An arginine on a loop of the target, a TIGR02391 family protein from Eggerthella, lies at the centre of this site, surrounded by framework and CDR side chains of a nanobody binder. All structures and outcomes here are computed, and none comes from a binding measurement.

Target sequence: MVAFELFAIAHNLNAELSTLGITSKEAENDSSLYDHLIVNESLREKTRELYFDGHYTRVIEEAFKLIDNLVKEKASIAPSSSLTGSKLMQMAFSRERPLLRLNQGSSASEADEQLGYMQLFAGCMTGVRNPRAHDANWKDSKMQALQLLVFAEHLIEKVEMAQINEL

Starting nanobody: QVQLVESGGGLVQAGGSLRLSCTASGYDVDIDEDAWYRQAPGKERELVAAIYDEDRIRYADSVKGRFTISRDNTKNTVSLQMDSLKPEDTAVYYCNAYVYDVGEDDSGGFWGQGTQVTVSS

The two are predicted to dock like this:
């Protein structure tokens, strides 16, 4: 009788502590960081499971493949087109005749933004995506994956806010 | 440096046609975009037509269906076929070539000297 009552009380206390969100600080910190920082639904669909399963190099590759696909879609470039990667980004966001405009182009600072983001998008395909896609032995840490996912989320936001540039 | 030379301008009656050509010479550089611009007296320069990598083409609304841009890789030439010309098409026409990976200057690439097109009524 007494022992059963003590087990019942301990069980209820553990359930109440779990309900109050008193959990392991290690588990909370890991879940909190990714889930706090990475809020884009498409990026989470592609990367969340891979990230928590420890597939860090693949997480990064998938994030930047998603960016390539989103740029193709928004620029009305057929999925069957061989245009991809650095060349795609340079054509889509070029300073002179972009397909996608990041701003109104009405000042020197806005022109610099357009050119600079074109270079960031193109450089990420060459420097971030390609090494991980082509080198089977490429290794990334958990922290490197999170840093690059945050950057990928920022770039995705730029694609989503971009305006289709009509001639 | 890439140098661009336009030709094919002139005087034509409304409803007529002209074919402009732009030939690139100089260093052996892969040109990624070719374009035609025009500037009428007292107006800002405007984009007329562009041909991108993989022959993706864009036209200004005012010339769609009348103008055709094309590229001849064997002659390093980009052309603008202008049909059904109107007096409003009267302008100096400039070709422009853009190379993505130069990394030196953000000037918009290379420009020709221009060729006059005059359309009389």
């Amino acid at each position: 009788m007494v022992a059963f009552e003590l087990f019942a009380i301990a069980h209820n206390l553990n359930a109440e502590l779990s309900t109050l969100g008193i959990t392991s600080k290690e588990a909370e910190n890991d879940s909190s960081l990714y889930d706090h920082l990475i809020v884009n639904e498409s990026l989470r669909e592609k990367t969340r499971e891979l990230y928590f399963d420890g597939h860090y190099t693949r997480v990064i590759e998938e994030a930047f493949k998603l960016i390539d696909n989103l740029v193709k879609e928004k620029a009305s470039i057929a999925p069957s087109s061989s245009l991809t990667g650095s060349k795609l980004m340079q054509m889509a966001f070029s300073r002179e005749r972009p397909l996608l405009r990041l701003n109104q182009g009405s000042s020197a600072s806005e022109a610099d933004e357009q050119l600079g983001y074109m270079q960031l998008f193109a450089g990420c395909m060459t420097g971030v995506r390609n090494p991980r896609a082509h080198d089977a032995n490429w290794k990334d840490s958990k922290m490197q994956a999170l840093q690059l996912l945050v950057f990928a989320e920022h770039l995705i936001e730029k694609v989503e806010m971009a305006q289709i540039n009509e001639l | 440096q890439v140098q661009l030379v336009e030709s094919g301008g002139g005087l034509v009656q409304a409803g007529g046609s002209l074919r402009l050509s732009c030939t690139a010479s100089g260093y052996d550089v892969d040109i990624d975009e070719d374009a035609w611009y025009r500037q009428a007296p007292g107006k800002e320069r405007e984009l007329v037509a562009a041909i991108y990598d993989e022959d993706r083409i864009r036209y200004a609304d005012s010339v769609k269906g009348r103008f055709t841009i094309s590229r001849d890789n064997t002659k390093n030439t980009v052309s603008l076929q202008m049909d059904s010309l109107k007096p409003e098409d009267t302008a100096v026409y400039y070709c422009n070539a853009y190379v993505y990976d130069v990394g030196e200057d953000d000037s918009g690439g290379f420009w020709g000297q221009g060729t006059q097109v005059t359309v009389s009524s």

Numbering runs sequentially along each chain. The arginine, target Arg97, initially forms a salt bridge with binder Glu33 and hydrogen bonds with binder Tyr37 and Asn96. Target Lys87 and Arg95 pair with binder Asp32 and Asp106, respectively, while CDR2 faces a nonpolar patch of target Ile77, Leu83, Met91 and Leu99. Each mutant is made from, and compared with, the current lead, the best design up to that point.

## Mutant 1: p.Tyr100Phe

The CDR3 edit p.Tyr100Phe is predicted to weaken binding. Binder Tyr100 rests against target Lys87, Gln90 and Met91 on a helix. Phenylalanine lacks only the hydroxyl, yet the mutant cannot be placed reliably on the target. The hydroxyl may matter, although no hydrogen bond to the target explains why.

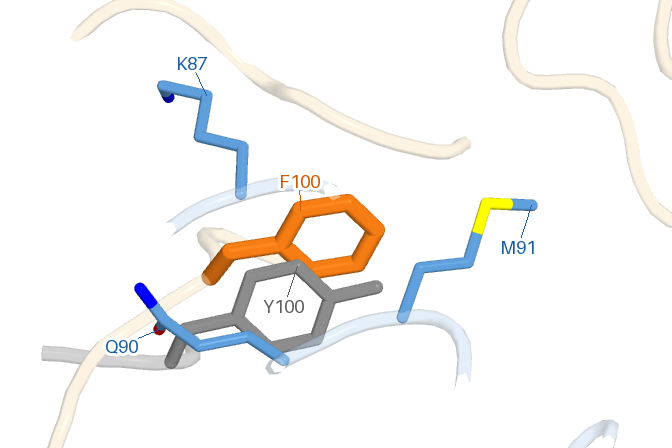
Close-up of p.Tyr100Phe, with the old side chain gray, the new one orange, and target Lys87, Gln90 and Met91 blue. Throughout, dashed lines are the polar contacts of just the one model drawn; some don't hold up in repeat predictions, and the text doesn't count them.

## Mutant 2: p.Asp32Glu

In CDR1, p.Asp32Glu is also predicted to weaken binding. Binder Asp32 forms a salt bridge with target Lys87, whereas the mutant's binding position is uncertain. Glutamate keeps the charge but adds a methylene, suggesting that side-chain length matters here.

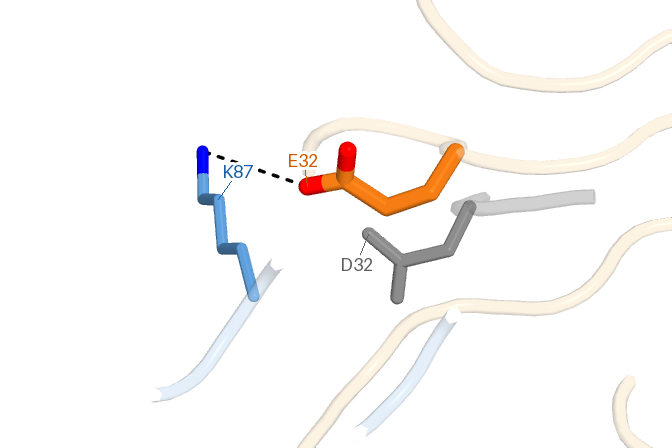
The edit p.Asp32Glu beside target Lys87.

## Mutant 3: p.Gly108Arg

Weaker binding is predicted for p.Gly108Arg, so the starting design remains the current lead. Binder Gly108, in CDR3, has no persistent target contact, and the mutant yields no dependable complex, leaving the cause unclear. Arginine might restrict the loop backbone or bring unwelcome positive charge toward a basic site.

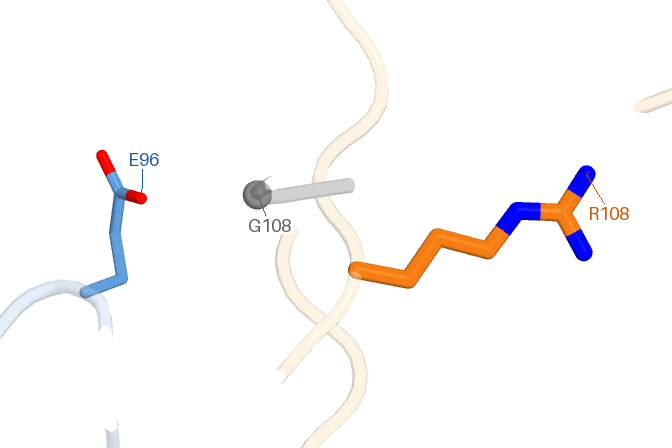
The p.Gly108Arg mutant overlaid on the earlier design's pose, with target Glu96.

## Mutant 4: p.Ser107Glu

The neighbouring edit p.Ser107Glu is predicted to strengthen binding and is carried forward. Binder Ser107 makes no lasting contact, while glutamate just brushes target Arg95. Elsewhere, binder Glu33 gains a hydrogen bond to target Ser94. Added negative charge plausibly complements this basic loop, even without a new salt bridge.

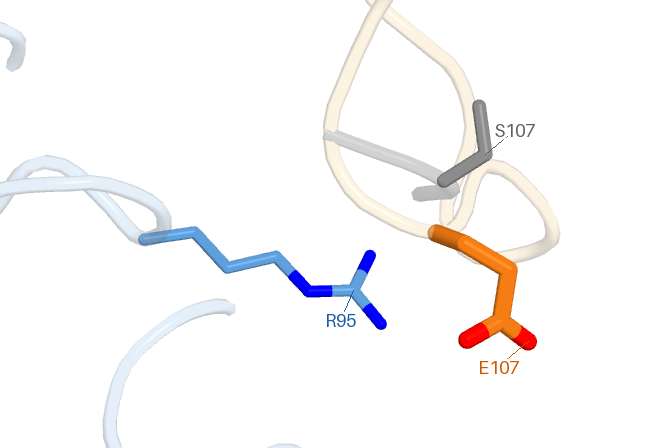
The edit p.Ser107Glu near target Arg95.

## Mutant 5: p.Asp34Trp

With p.Asp34Trp, predicted binding is essentially unchanged, and the edit is not kept. Neither side chain at this CDR1 position engages the target steadily. Binder Tyr52 gains contact with target Leu83 and Lys87 but loses its hydrogen bond to the target Arg97 backbone, and binder Glu33 releases target Ser94. These and other shifts may offset one another.

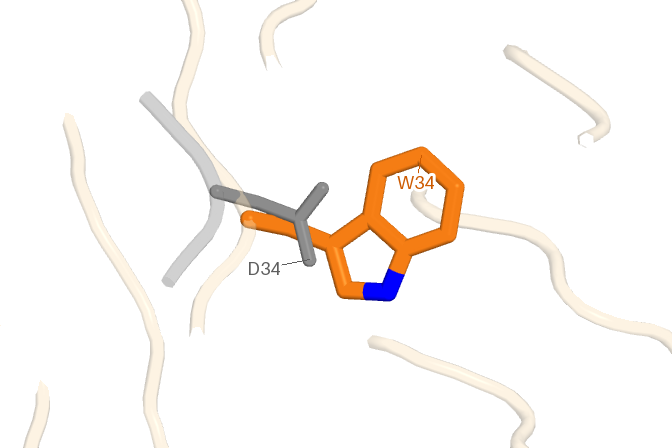
The edit p.Asp34Trp, with no target residue near enough to draw.

## Mutant 6: p.Glu33Arg

The charge reversal p.Glu33Arg is predicted to weaken binding sharply. In the current lead, binder Glu33 pairs with target Arg97 and hydrogen-bonds to target Ser94. The mutant has no well-defined placement, probably because attraction to the central arginine gives way to repulsion.

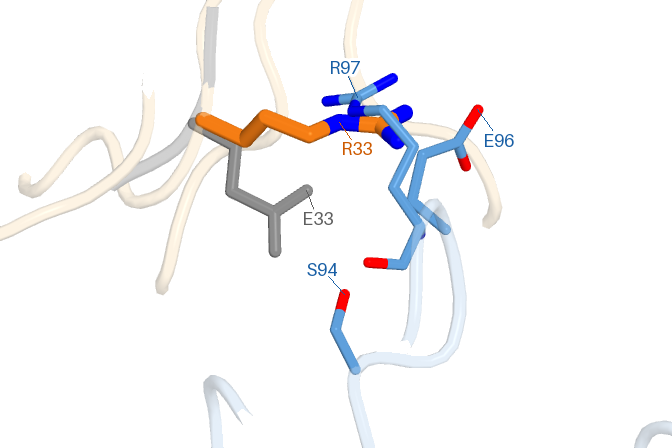
The p.Glu33Arg mutant overlaid on the earlier design's pose, with target Ser94, Glu96 and Arg97.

## Mutant 7: p.Tyr52Gly

In CDR2, p.Tyr52Gly is predicted to weaken binding greatly. Binder Tyr52 lies against target Met91, Arg97 and Leu99 and hydrogen-bonds to that arginine's backbone. Glycine removes the whole side chain and adds flexibility, which likely explains why no convincing complex emerges.

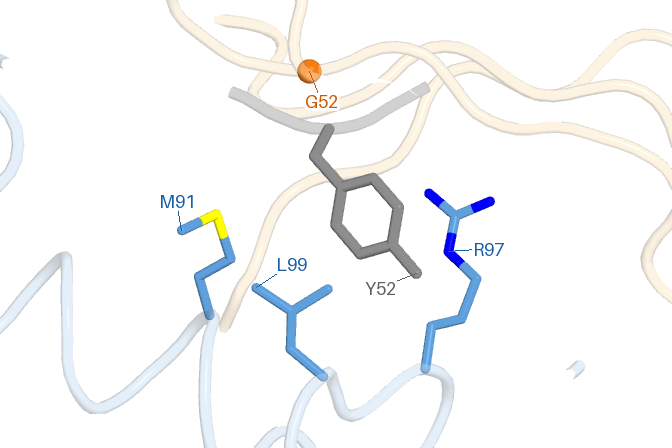
The edit p.Tyr52Gly with target Met91, Arg97 and Leu99.

## Mutant 8: p.Arg56Tyr

Another CDR2 edit, p.Arg56Tyr, is predicted to strengthen binding, and this mutant becomes the current lead. Binder Arg56 touches only target Leu99 at this stage, whereas tyrosine also covers target Ile77 and Met91. An aromatic ring appears to suit this nonpolar patch better than a flexible, charged chain, even though binder Tyr100 loses contact with target Met91.

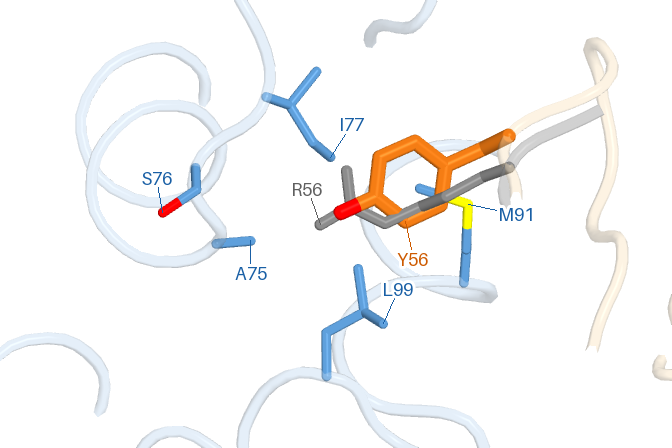
The edit p.Arg56Tyr among target Ala75, Ile77, Met91 and Leu99.

## Mutant 9: p.Asp32Tyr

Predicted binding weakens substantially with p.Asp32Tyr. Tyrosine cannot reproduce the salt bridge from binder Asp32 to target Lys87, and the mutant's placement is unresolved. Together with the glutamate result, this points to a preference for a short, acidic side chain.

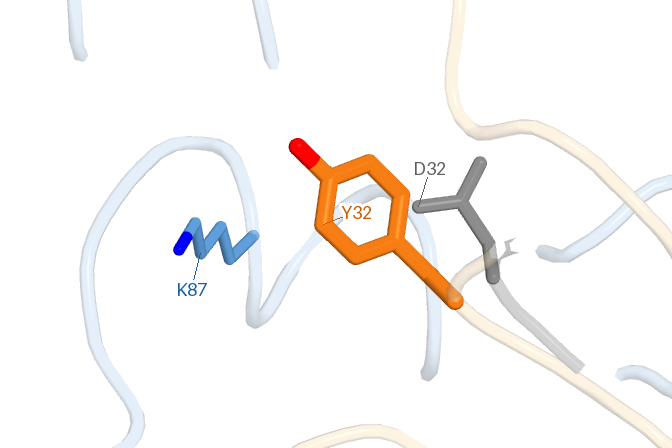
The edit p.Asp32Tyr beside target Lys87.

## Mutant 10: p.Asp53Leu+p.Val102Thr

The pair p.Asp53Leu+p.Val102Thr is predicted to strengthen binding, and both edits are retained. In CDR2, binder residue 53 trades a salt bridge with target Lys87 for packing against target Leu83, Lys87 and Met91. In CDR3, residue 102 loses a marginal contact with target Arg95. Binder Glu54 gains a hydrogen bond to target Ser82, and binder Tyr100 regains target Met91. Burying nonpolar surface while binder Asp32 still pairs with the lysine could explain the gain, but neither edit is tested alone.

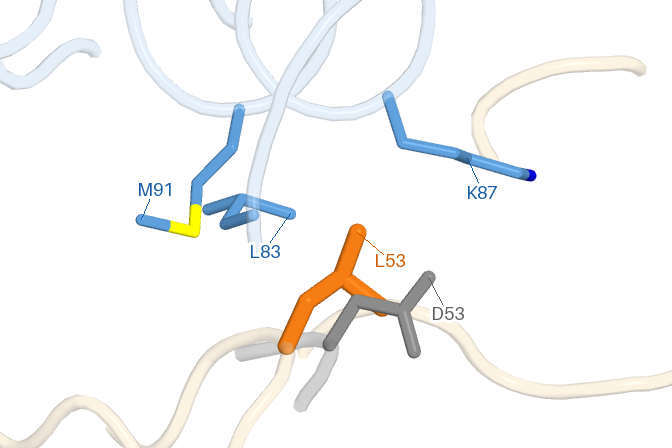
The edit p.Asp53Leu with target Leu83, Lys87 and Met91.

## Mutant 11: p.Tyr52Phe

Removing a hydroxyl through p.Tyr52Phe is predicted to weaken binding severely. The ring keeps target Met91 but leaves target Arg97 and Leu99 for Leu83 and Lys87, and the hydrogen bond to the arginine's backbone disappears. New hydrogen bonds from binder Asp55 to target Ser81 and Ser82 do not compensate. The hydroxyl seems to anchor the ring beside the central loop, consistent with the glycine result.

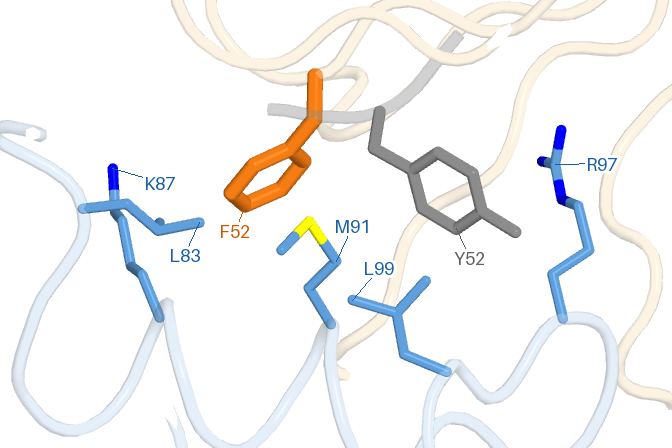
The edit p.Tyr52Phe among target Leu83, Lys87, Met91, Arg97 and Leu99.

## Mutant 12: p.Glu54Asp+p.Tyr100Phe

Together, p.Glu54Asp+p.Tyr100Phe are predicted to weaken binding. The shorter acid in CDR2 hydrogen-bonds to target Ser81 instead of Ser82 and leaves target Leu83. Binder Phe100 keeps target Gln90 and Met91 and adds Lys87. Hydrogen bonds from binder Glu33 to target Ser94 and from binder Tyr52 to the target Arg97 backbone are lost. This mutant alone cannot separate the edits' effects.

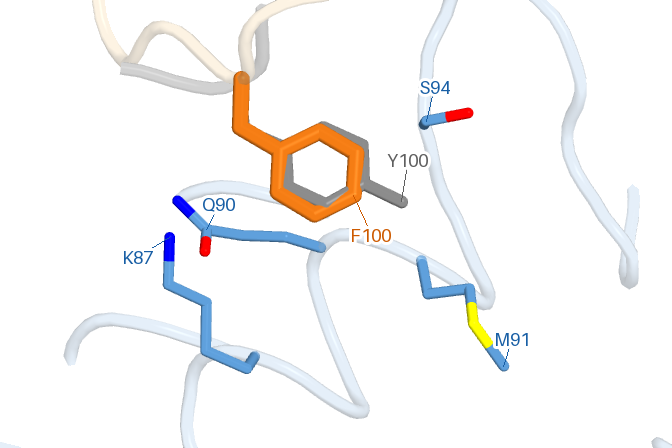
The p.Tyr100Phe edit of the pair, with target Lys87, Gln90, Met91 and Ser94.

## Mutant 13: p.Tyr100Phe

Applied alone to the current lead, p.Tyr100Phe is again predicted to weaken binding. The ring still meets target Gln90 and Met91, but binder Glu33 and Tyr52 lose the same hydrogen bonds as in the preceding mutant. Those losses therefore do not require p.Glu54Asp, and the hydroxyl may indirectly help align the binder with the target loop.

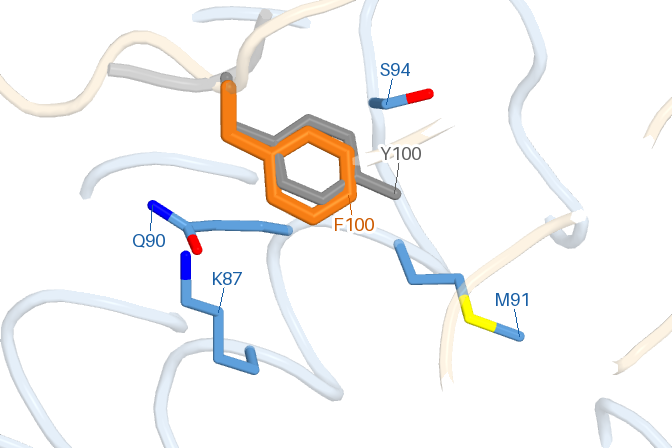
The single edit p.Tyr100Phe with target Lys87, Gln90, Met91 and Ser94.

## Mutant 14: p.Tyr100Met

Much weaker binding is predicted for p.Tyr100Met. Methionine keeps target Gln90 but contacts target Met118 in place of Met91. Binder Asp32 loses its salt bridge to target Lys87, and binder Leu53 parts from target Leu83 and Met91. Since phenylalanine costs less, both the ring and the hydroxyl of tyrosine appear to support the surrounding interface.

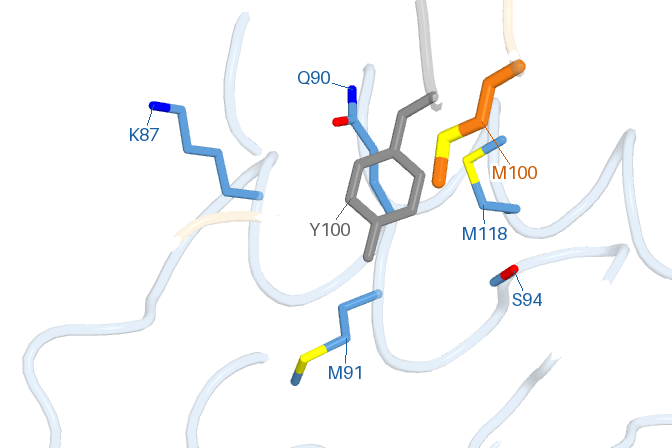
The edit p.Tyr100Met with target Lys87, Gln90, Met91 and Met118.

## Mutant 15: p.Glu33Ala+p.Tyr56Thr

The combination p.Glu33Ala+p.Tyr56Thr is predicted to weaken binding by a wide margin. Alanine forfeits the bonds to target Ser94 and Arg97. Binder Tyr56 covers target Ile77, Met91 and Leu99 and hydrogen-bonds to the target Ala75 backbone, whereas the smaller threonine only grazes target Ile77, Ser81 and Leu83. Among wider rearrangements, binder Asp34 picks up a salt bridge to target Arg97, while binder Ala35 and Tyr37 lose that arginine. Either edit, or both, could be responsible.

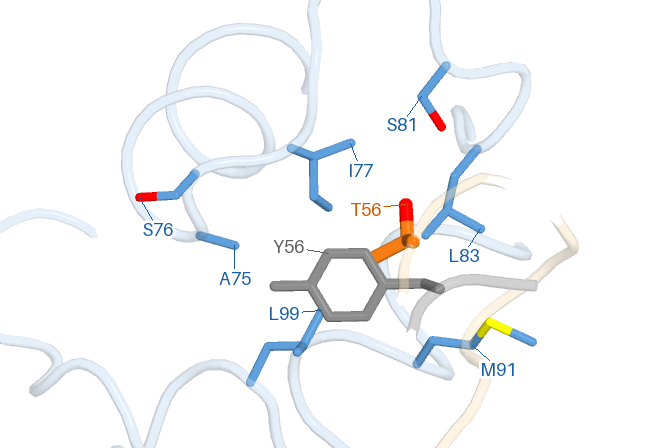
The edit p.Tyr56Thr among target Ala75, Ile77, Ser81, Leu83, Met91 and Leu99.

## Mutant 16: p.Tyr59His

The CDR2 edit p.Tyr59His is predicted to strengthen binding and is kept. Both side chains make only glancing contact with target Leu167, and binder Glu54 loses its contacts with target Ser82 and Leu83. These contacts do not explain the improvement.

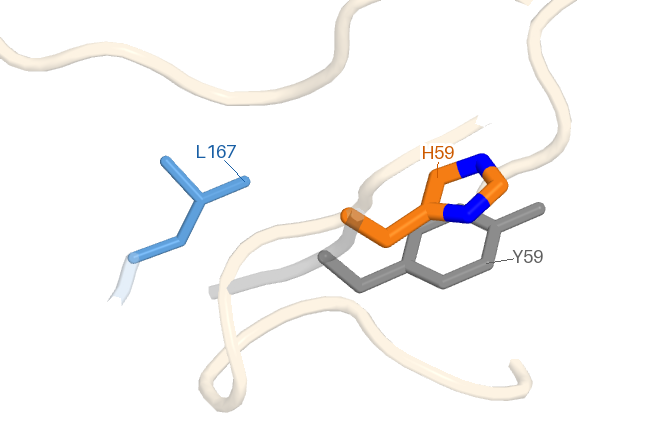
The edit p.Tyr59His near target Leu167.

## The final design

The best design overall is mutant 16, which carries p.Asp53Leu+p.Arg56Tyr+p.Tyr59His+p.Val102Thr+p.Ser107Glu. It is predicted to bind far more strongly than the starting nanobody, and its interface is modelled with confidence.

Final sequence: QVQLVESGGGLVQAGGSLRLSCTASGYDVDIDEDAWYRQAPGKERELVAAIYLEDYIRHADSVKGRFTISRDNTKNTVSLQMDSLKPEDTAVYYCNAYVYDTGEDDEGGFWGQGTQVTVSS

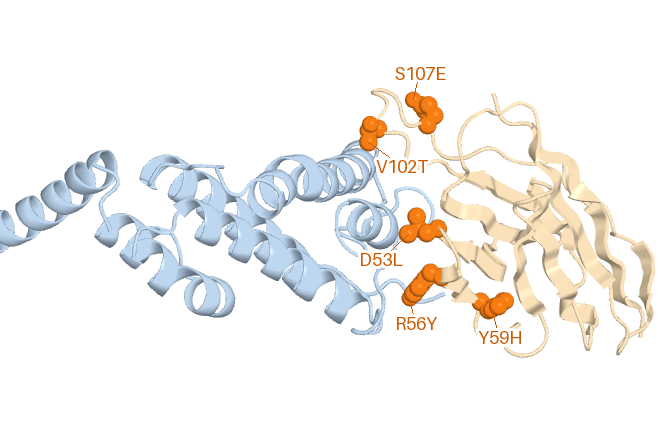
The whole final complex, with the target pale blue, the binder pale orange and side chains that differ from the start as orange spheres.

## What the target wants

The predictions favor acidic side chains opposite the target's basic residues: binder Glu33 at target Arg97, a short Asp32 at target Lys87, and Glu107 near target Arg95. Binder Asp106 also pairs with that last arginine, and binder Ala35, Tyr37, Leu47 and Asn96 surround target Arg97, although no edit tests these positions.

Over target Ile77, Leu83, Met91 and Leu99, the predictions favor aromatic or nonpolar side chains, namely binder Tyr56 and, with less direct evidence, Leu53. Tyrosine is preferred at binder position 52, where it combines packing with a hydrogen bond to the target backbone, and at position 100, beside target Gln90. Histidine is favored over tyrosine at binder position 59 for reasons that remain unclear.

The predictions disfavor arginine at binder positions 33 and 108, a longer or aromatic side chain at 32, and loss of the hydroxyl or ring at 52 and 100. Even conservative edits at those last three positions are predicted to weaken binding.